# Editing a nanobody against a divalent cation tolerance protein

A histidine on a helix lies at the heart of this site, with leucines around it and arginines in the neighbouring loops. It belongs to the periplasmic divalent cation tolerance protein of Myceligenerans xiligouense, the target of the nanobody edited here. Nothing has been assayed: all structures and effects on binding are a model's predictions.

Target sequence: MEGRADPGLVQVTSMFDDEAAALELAEGAVQARLAASAQVEGPITSVYRLEGEIHREREWRLVLKTRPALVDHLVLHVRALHTCDVPEIIVTPIVGAGIEYAAWATGGHDEPTRRTARSPGALS

Starting nanobody: QVQLQESGGGLVQPGGSLRLSCAASGDINRLLFSGWYRQSPGKQRELVATILQAGNAEHVYSVKGRFTISRENAKNAWYLQMNSLKPEDTGVYYCHAVTASDEESWGQGTQVTVSS

Computed backbone of the complex, before any changes:
């Protein structure tokens, strides 16, 4: 039954036209503990309408996993690398995750506090 | 468990300045993220500025160049210097912190009113 509980995680995605910028933010967000993990995917082709025109652009997708309490802080940091007025930054719920993964991701700090020190009296 | 207390709000004319302060108590060495939110009348609370333990600061576009968040680690406090205030900056300002152990804390709020 475990592993189906609300994982306490959200996904934040954004598109960049520069792989180095996406990588810089990915590394910075993880180092600052704004995100548990980050992935940079690309190049991919983005197709969108802007000012009446269809555009095809080569872009990189930044994918971040974080907790709801950090989303606003994370989004603000993601926006710092965007220069346009309406950057694509999307927050998506994560409806489930494996229990061990969710514990690691929501702990965010991955300290070895999970070492088991077993004694007969410690379990109560 | 960190307790937060804001101060420095008030009434100011357009173009004026205010400095908000947030004092933290409790487990003062564990703050990773510090920030300021505001809630304008009839709107949802929104993040205005954030500062990391290492000192990196970011501000929303609407206040960039006018507001400056800063952190004084020795006093476990952070500040929002608000210059060139506009009527749309009116609202209740809340300080917010997240600790290294993922505990989230909010202040009680301080009113900022920008009006002639």
């Amino acid at each position: 039954m475990e592993g189906r509980a609300d994982p306490g995680l959200v996904q934040v995605t954004s598109m960049f036209d520069d792989e180095a910028a996406a990588l810089e933010l990915a590394e910075g967000a993880v180092q600052a503990r704004l995100a548990a993990s980050a992935q940079v995917e690309g190049p991919i082709t983005s197709v969108y309408r802007l000012e009446g025109e269809i555009h095809r652009e080569r872009e990189w997708r930044l994918v971040l996993k974080t907790r709801p309490a950090l989303v606003d802080h994370l989004v603000l940091h993601v926006r710092a690398l965007h220069t346009c007025d309406v950057p694509e930054i999307i927050v998506t719920p994560i409806v489930g995750a494996g229990i061990e993964y969710a514990a690691w991701a929501t702990g965010g700090h991955d300290e070895p506090t999970r070492r088991t020190a077993r004694s007969p009296g410690a379990l109560s | 468990q960190v307790q937060l207390q804001e101060s420095g709000g008030g009434l100011v004319q357009p173009g004026g300045s205010l400095r908000l302060s947030c004092a933290a108590s409790g487990d003062i060495n564990r703050l990773l993220f510090s920030g300021w939110y505001r809630q304008s009348p009839g709107k949802q609370r929104e993040l205005v500025a954030t500062i990391l333990q290492a000192g990196n600061a970011e501000h929303v576009y609407s206040v960039k160049g006018r507001f400056t968040i800063s952190r004084e680690n020795a006093k476990n406090a952070w500040y929002l210097q608000m210059n060139s205030l506009k009527p749309e900056d009116t609202g209740v300002y809340y300080c917010h912190a997240v600790t290294a152990s993922d505990e989230e804390s909010w202040g009680q709020g301080t009113q900022v009113t920008v009006s002639s």

Numbering runs sequentially along each chain and follows no antibody scheme. The histidine is target H73, which starts out hydrogen-bonded to binder T50 and H96. Binder framework residues Y37, L47 and V60 cover the same helix from target D72 to L76. This nanobody is the first working design.

## Candidate 1: L32E + F33D + E104P

In CDR1, L32 rests against target R33, and F33 against target A32, R33, L34 and L70. In CDR3, E104 touches target A69. The candidate scores far below the working design. No reliable pose emerges. Acids may suit this largely nonpolar patch badly, and proline may distort CDR3, but their effects cannot be separated.

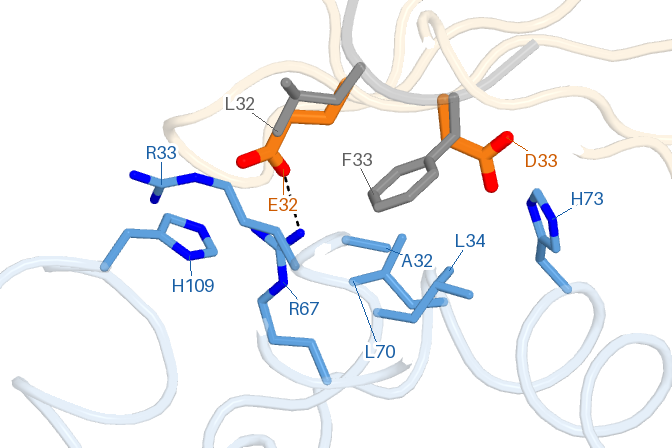
F33D and L32E near target R33, L34 and L70, with old side chains gray, new ones orange and target residues blue. Here and below, any dashes link polar atoms that lie close in one sampled model; the description keeps to bonds found in a majority of the models.

## Candidate 2: S101R + D102S

In CDR3, S101 grazes target H109 and D102 forms a salt bridge with target R67. Predicted binding is about the same, and the edits are set aside. R101 finds no steady partner, while S102 still lies against target R67. The salt bridge seems dispensable, perhaps because water competes for it.

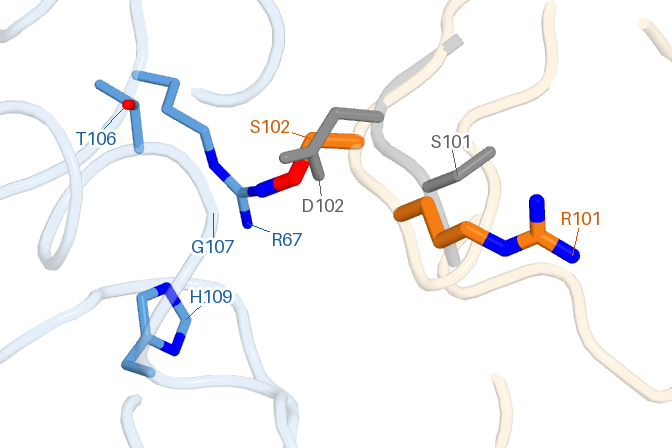
D102S and S101R with target R67, T106 and H109.

## Candidate 3: L52N + E58D

In CDR2, L52 touches target H77, and E58 lies across target L76, H77 and A80. The pair is predicted to improve binding and enters the working design. N52 only brushes target A32, whereas D58 keeps the glutamate's contacts and adds a hydrogen bond to target H77. The backbone of binder A100 also gains a hydrogen bond to target R67. The shorter acid may sit better beside the histidine, though neither edit is tested alone.

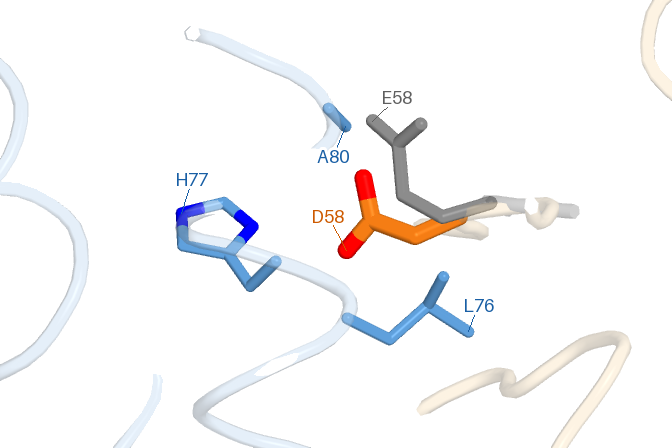
E58D with target L76, H77 and A80.

## Candidate 4: R30L + S34A + H96L

In CDR1, R30 has no steady contact and S34 skims target H73. In CDR3, H96 presses against that histidine and hydrogen-bonds to it. This is a far poorer predicted binder, and the model cannot place it with confidence. Losing polar groups beside target H73 is a possible cause, but R30L may also contribute.

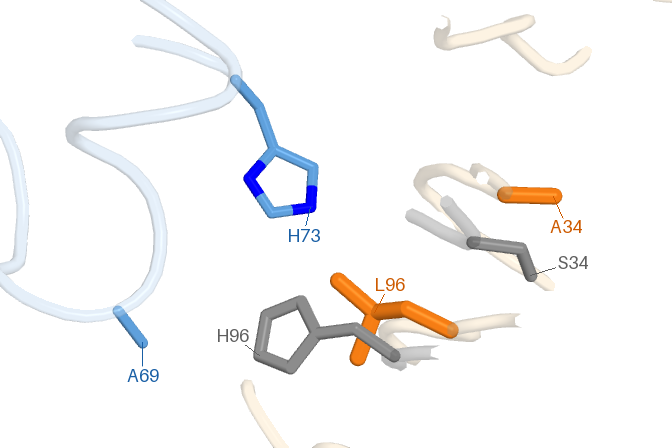
H96L and S34A with target A69 and H73.

## Candidate 5: L32Q + V98E

Binder L32 leans on target R33, and V98 in CDR3 meets target A69 and L70. The candidate is predicted to bind far worse. Its pose is too uncertain to show contacts. Both edits put polar groups where hydrocarbon made the contact, and stripping water from them is probably costly.

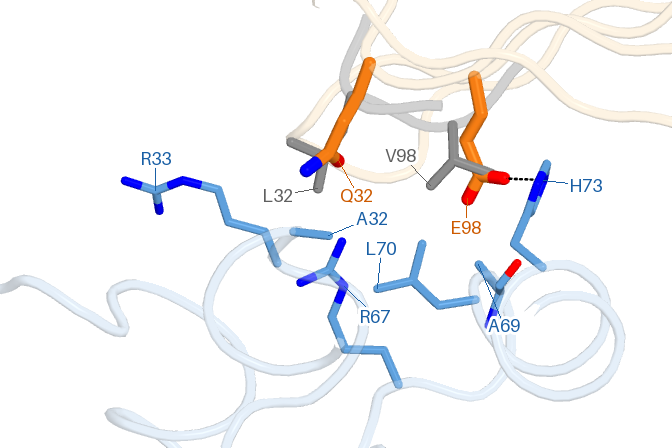
V98E and L32Q with target R33, A69 and L70.

## Candidate 6: D58N

Binder D58 touches target L76, H77 and A80 and hydrogen-bonds to the histidine. Swapping in the amide is predicted to impair binding, so D58 stays. N58 still touches target L76 and H77 but loses the hydrogen bond and the A80 contact. Since the side chains are nearly the same size, the carboxylate itself appears to matter.

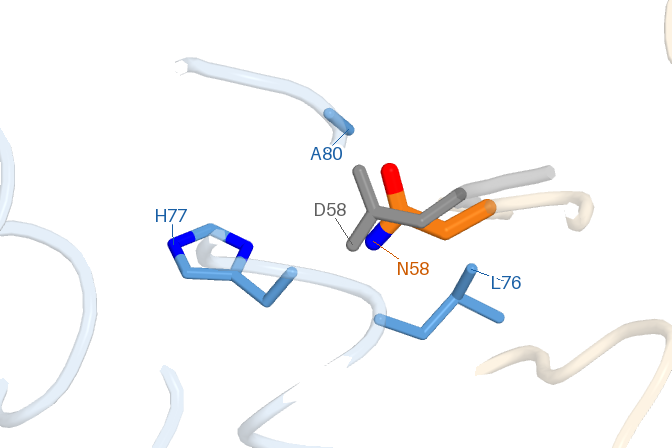
D58N with target L76, H77 and A80.

## Candidate 7: V98I

Binder V98, lying against target A69 and L70, grows by one carbon. The candidate scores above the working design and replaces it. I98 keeps only target A69, which binder D102 now touches in place of E104. Binder H96 loses its hydrogen bond to target H73, and binder T50 leaves target L76. Isoleucine may fill the space better, but the contacts do not explain the gain.

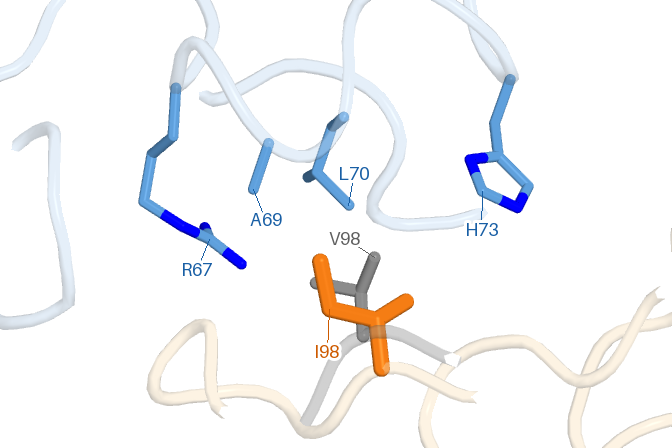
V98I with target R67, A69, L70 and H73.

## Candidate 8: S34N + N56K + D58R

Neither S34 in CDR1 nor N56 in CDR2 has a steady contact, while D58 touches target L76 and hydrogen-bonds to target H77. Together the edits are predicted to impair binding severely. N34 and K56 stay unengaged, and R58 lies on target L76 and A80 with the hydrogen bond intact. That bond is evidently not enough, and the added positive charge or bulk in CDR2 may be the problem.

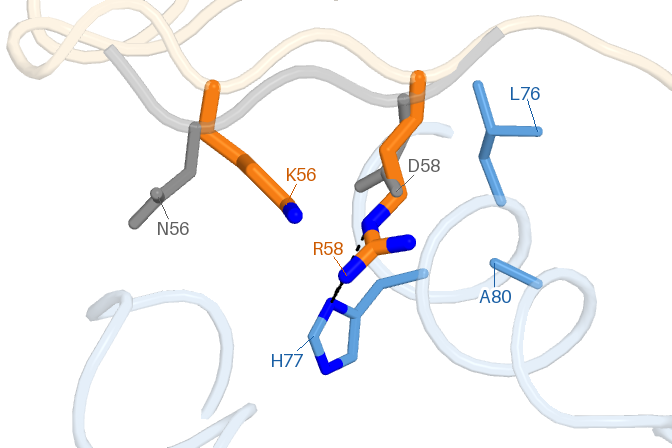
D58R and N56K with target L76, H77 and A80.

## Candidate 9: F33Q + D102W

Binder F33 now nestles against target L34, L70 and H73, while D102 pairs with target R67 and touches target A69. The result scores far below the working design. Q33 loses target L70. W102 spreads over target A35, A36, R67, L70, T106 and G108 and hydrogen-bonds to the backbone of target R33. This broad contact may fail to repay the lost phenyl ring, or tryptophan may displace CDR3, where I98 and A100 lose their earlier partners.

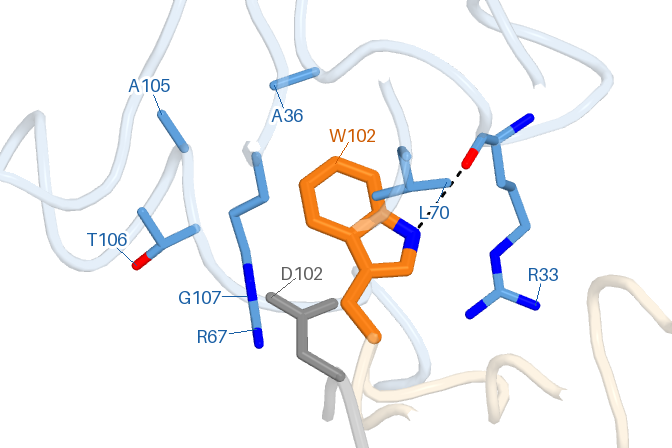
D102W with target R33, A36, R67, L70 and T106.

## Candidate 10: D58H + H96A + D102Q

Binder D58 hydrogen-bonds to target H77, H96 now only grazes target H73, and D102 bridges to target R67. The candidate is a much poorer predicted binder, with no dependable pose. Removing the acid at binder position 58 is a plausible contributor, given candidate 6.

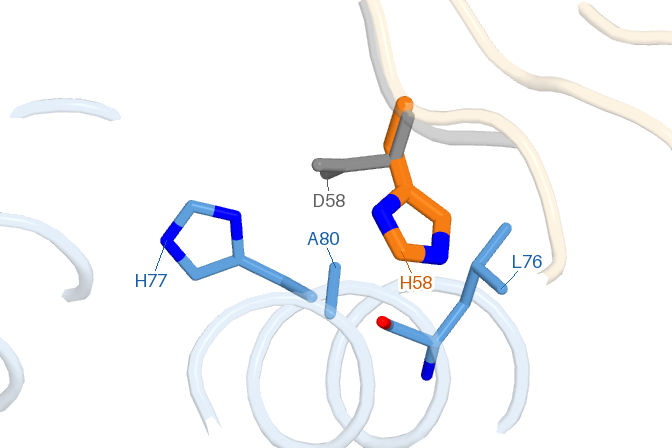
D58H, laid onto the earlier design's pose, with target L76, H77 and A80.

## Candidate 11: F33E + Q53E

Binder F33 covers target L34, L70 and H73, and Q53 in CDR2 just reaches target R33. The pair is predicted to bind much worse. E33 hydrogen-bonds to target H73 but, like Q33, loses target L70, and E53 has no steady contact. Binder R30 also comes close to the like-charged target R33. Lost nonpolar packing and this repulsion may outweigh the new bond.

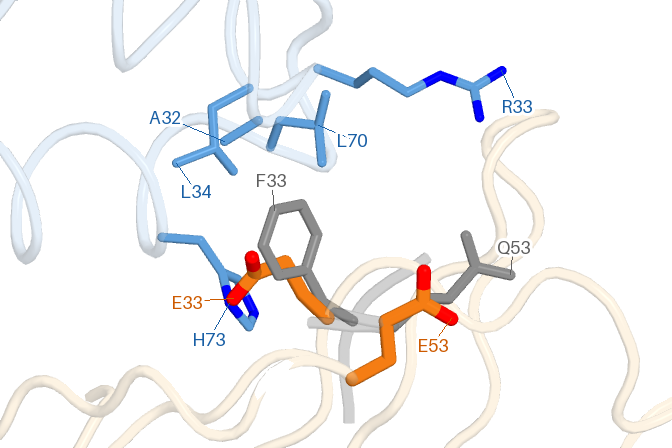
F33E and Q53E with target R33, L34, L70 and H73.

## Candidate 12: A100T + D102H

Both CDR3 residues engage target R67, A100 through its backbone and D102 through its charge. The candidate scores about level with the working design and is not adopted. T100 loses the backbone bond and brushes target R33. H102 hydrogen-bonds to target R67 and touches target L70, which may compensate. Again, the salt bridge appears optional.

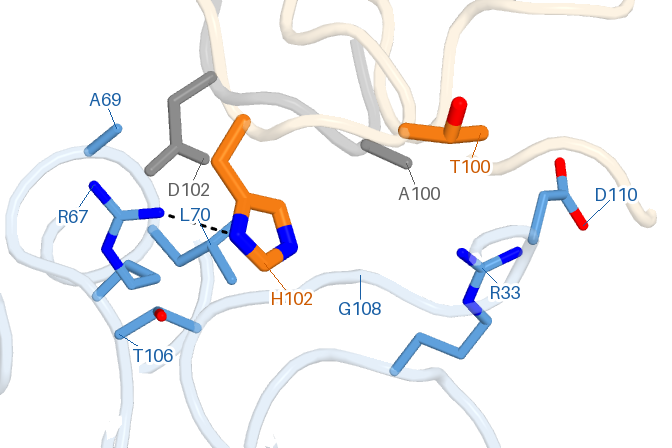
D102H and A100T with target R33, R67 and L70.

## Candidate 13: L32Y

Binder L32 now touches both target R33 and L70. With tyrosine there, the nanobody is predicted to bind worse. Y32 keeps target R33 but trades L70 for H109, and neighbouring binder F33 loses target H73. The larger ring probably fits this spot less well than leucine.

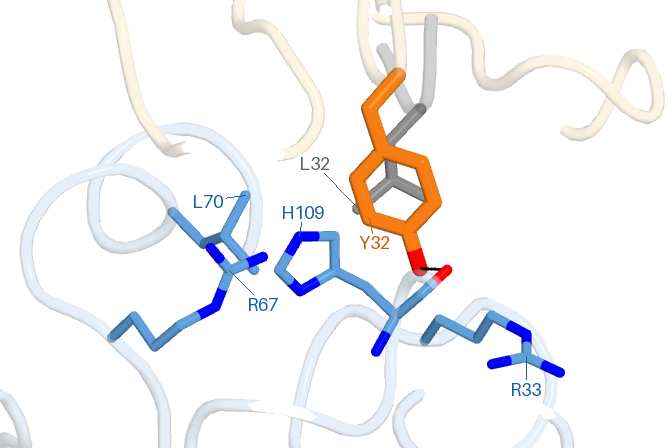
L32Y with target R33, L70 and H109.

## Candidate 14: L32G + D58N

Binder L32 rests on target R33 and L70, and D58 on target L76 and H77. This combination scores far below the working design. G32 makes no steady contact, while N58 keeps the hydrogen bond to target H77 this time. The drop exceeds that for D58N alone in an earlier working design, suggesting an extra cost from the missing leucine or a looser CDR1.

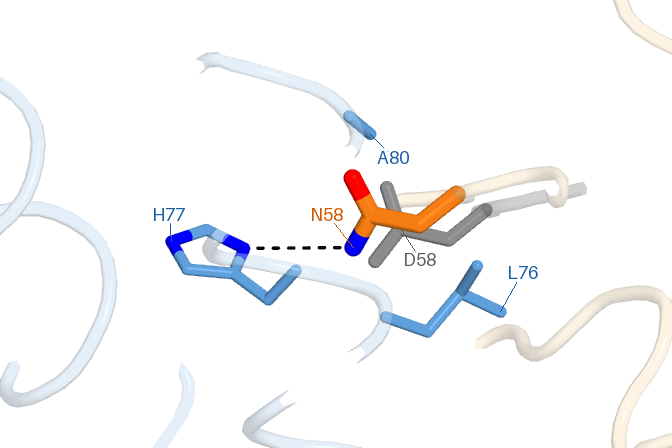
D58N beside target L76, H77 and A80.

## Candidate 15: L31F + S34T + E104Q

In CDR1, L31 and S34 have no steady target contact, and in CDR3, E104 only skims target A69. The candidate is a better predicted binder and becomes the working design. Its contacts are unchanged and offer no explanation. Loop shape or overall charge could be involved, and no single edit can take the credit.

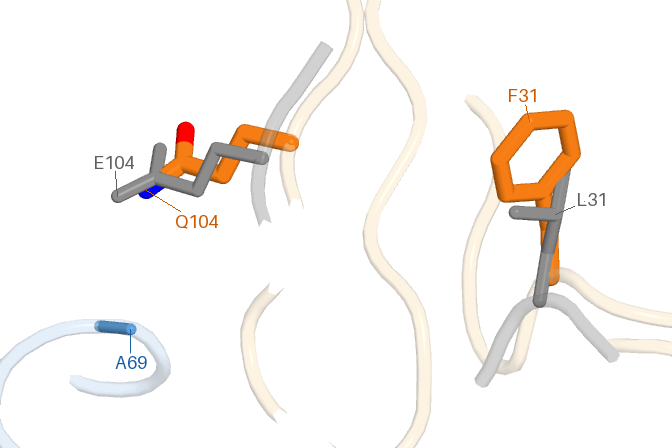
E104Q and L31F with target A69.

## Candidate 16: N29S

N29 in CDR1 has no lasting contact with the target. Predicted binding is essentially unchanged, so the working design stands. S29 is equally unengaged, which probably explains the indifference.

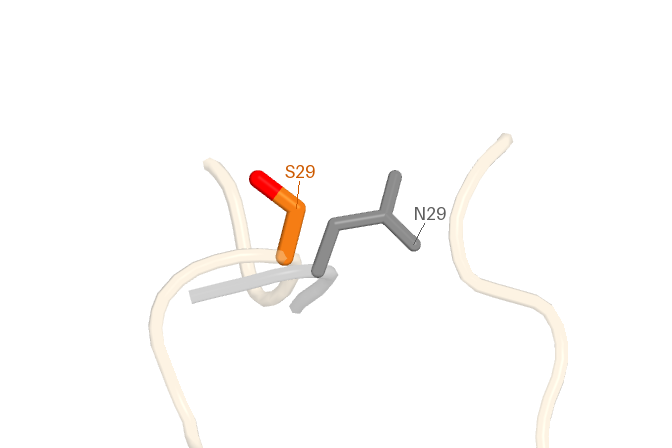
N29S, with no target residue close enough to draw.

## The final design

The best design is candidate 15, carrying L31F + S34T + L52N + E58D + V98I + E104Q. It is predicted to bind far better than the starting nanobody, with moderate confidence in the modelled interface.

Final nanobody: QVQLQESGGGLVQPGGSLRLSCAASGDINRFLFTGWYRQSPGKQRELVATINQAGNADHVYSVKGRFTISRENAKNAWYLQMNSLKPEDTGVYYCHAITASDEQSWGQGTQVTVSS

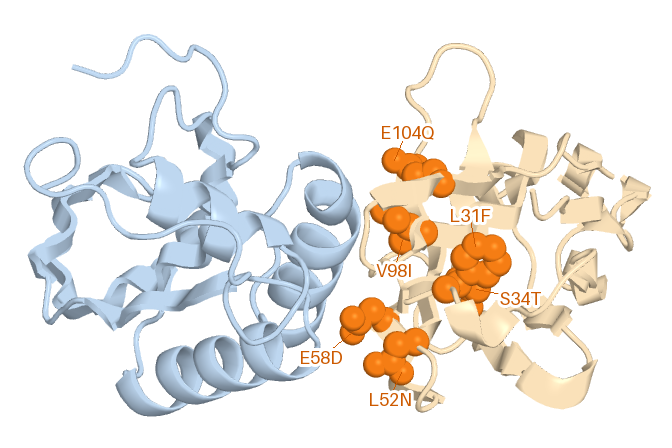
The final complex, with the target pale blue, the binder pale orange and side chains that differ from the start as orange spheres.

## What this target wants from a binder

The predictions favor nonpolar CDR1 side chains against target R33, L34, L70 and H73: leucine at binder position 32 and phenylalanine at 33. Leucine outperforms tyrosine directly, while the case for phenylalanine rests on combined edits. They also favor aspartate at binder position 58, facing target H77, and isoleucine over valine at 98, beside target A69.

Binder Y37, L47, T50 and V60 line the target helix at D72, H73 and L76, with Y37 hydrogen-bonding to target D72, but alternatives there are untested. Binder A100 and D102 engage target R67, although serine and histidine at 102 are tolerated in the pairs tried.

The predictions argue against removing the acid at binder position 58 and, less directly, against polar residues at 32, 33 or 98, glycine at 32, and replacing H96. Extra contacts alone are a poor guide, since a new hydrogen bond or a wider footprint can accompany much weaker predicted binding.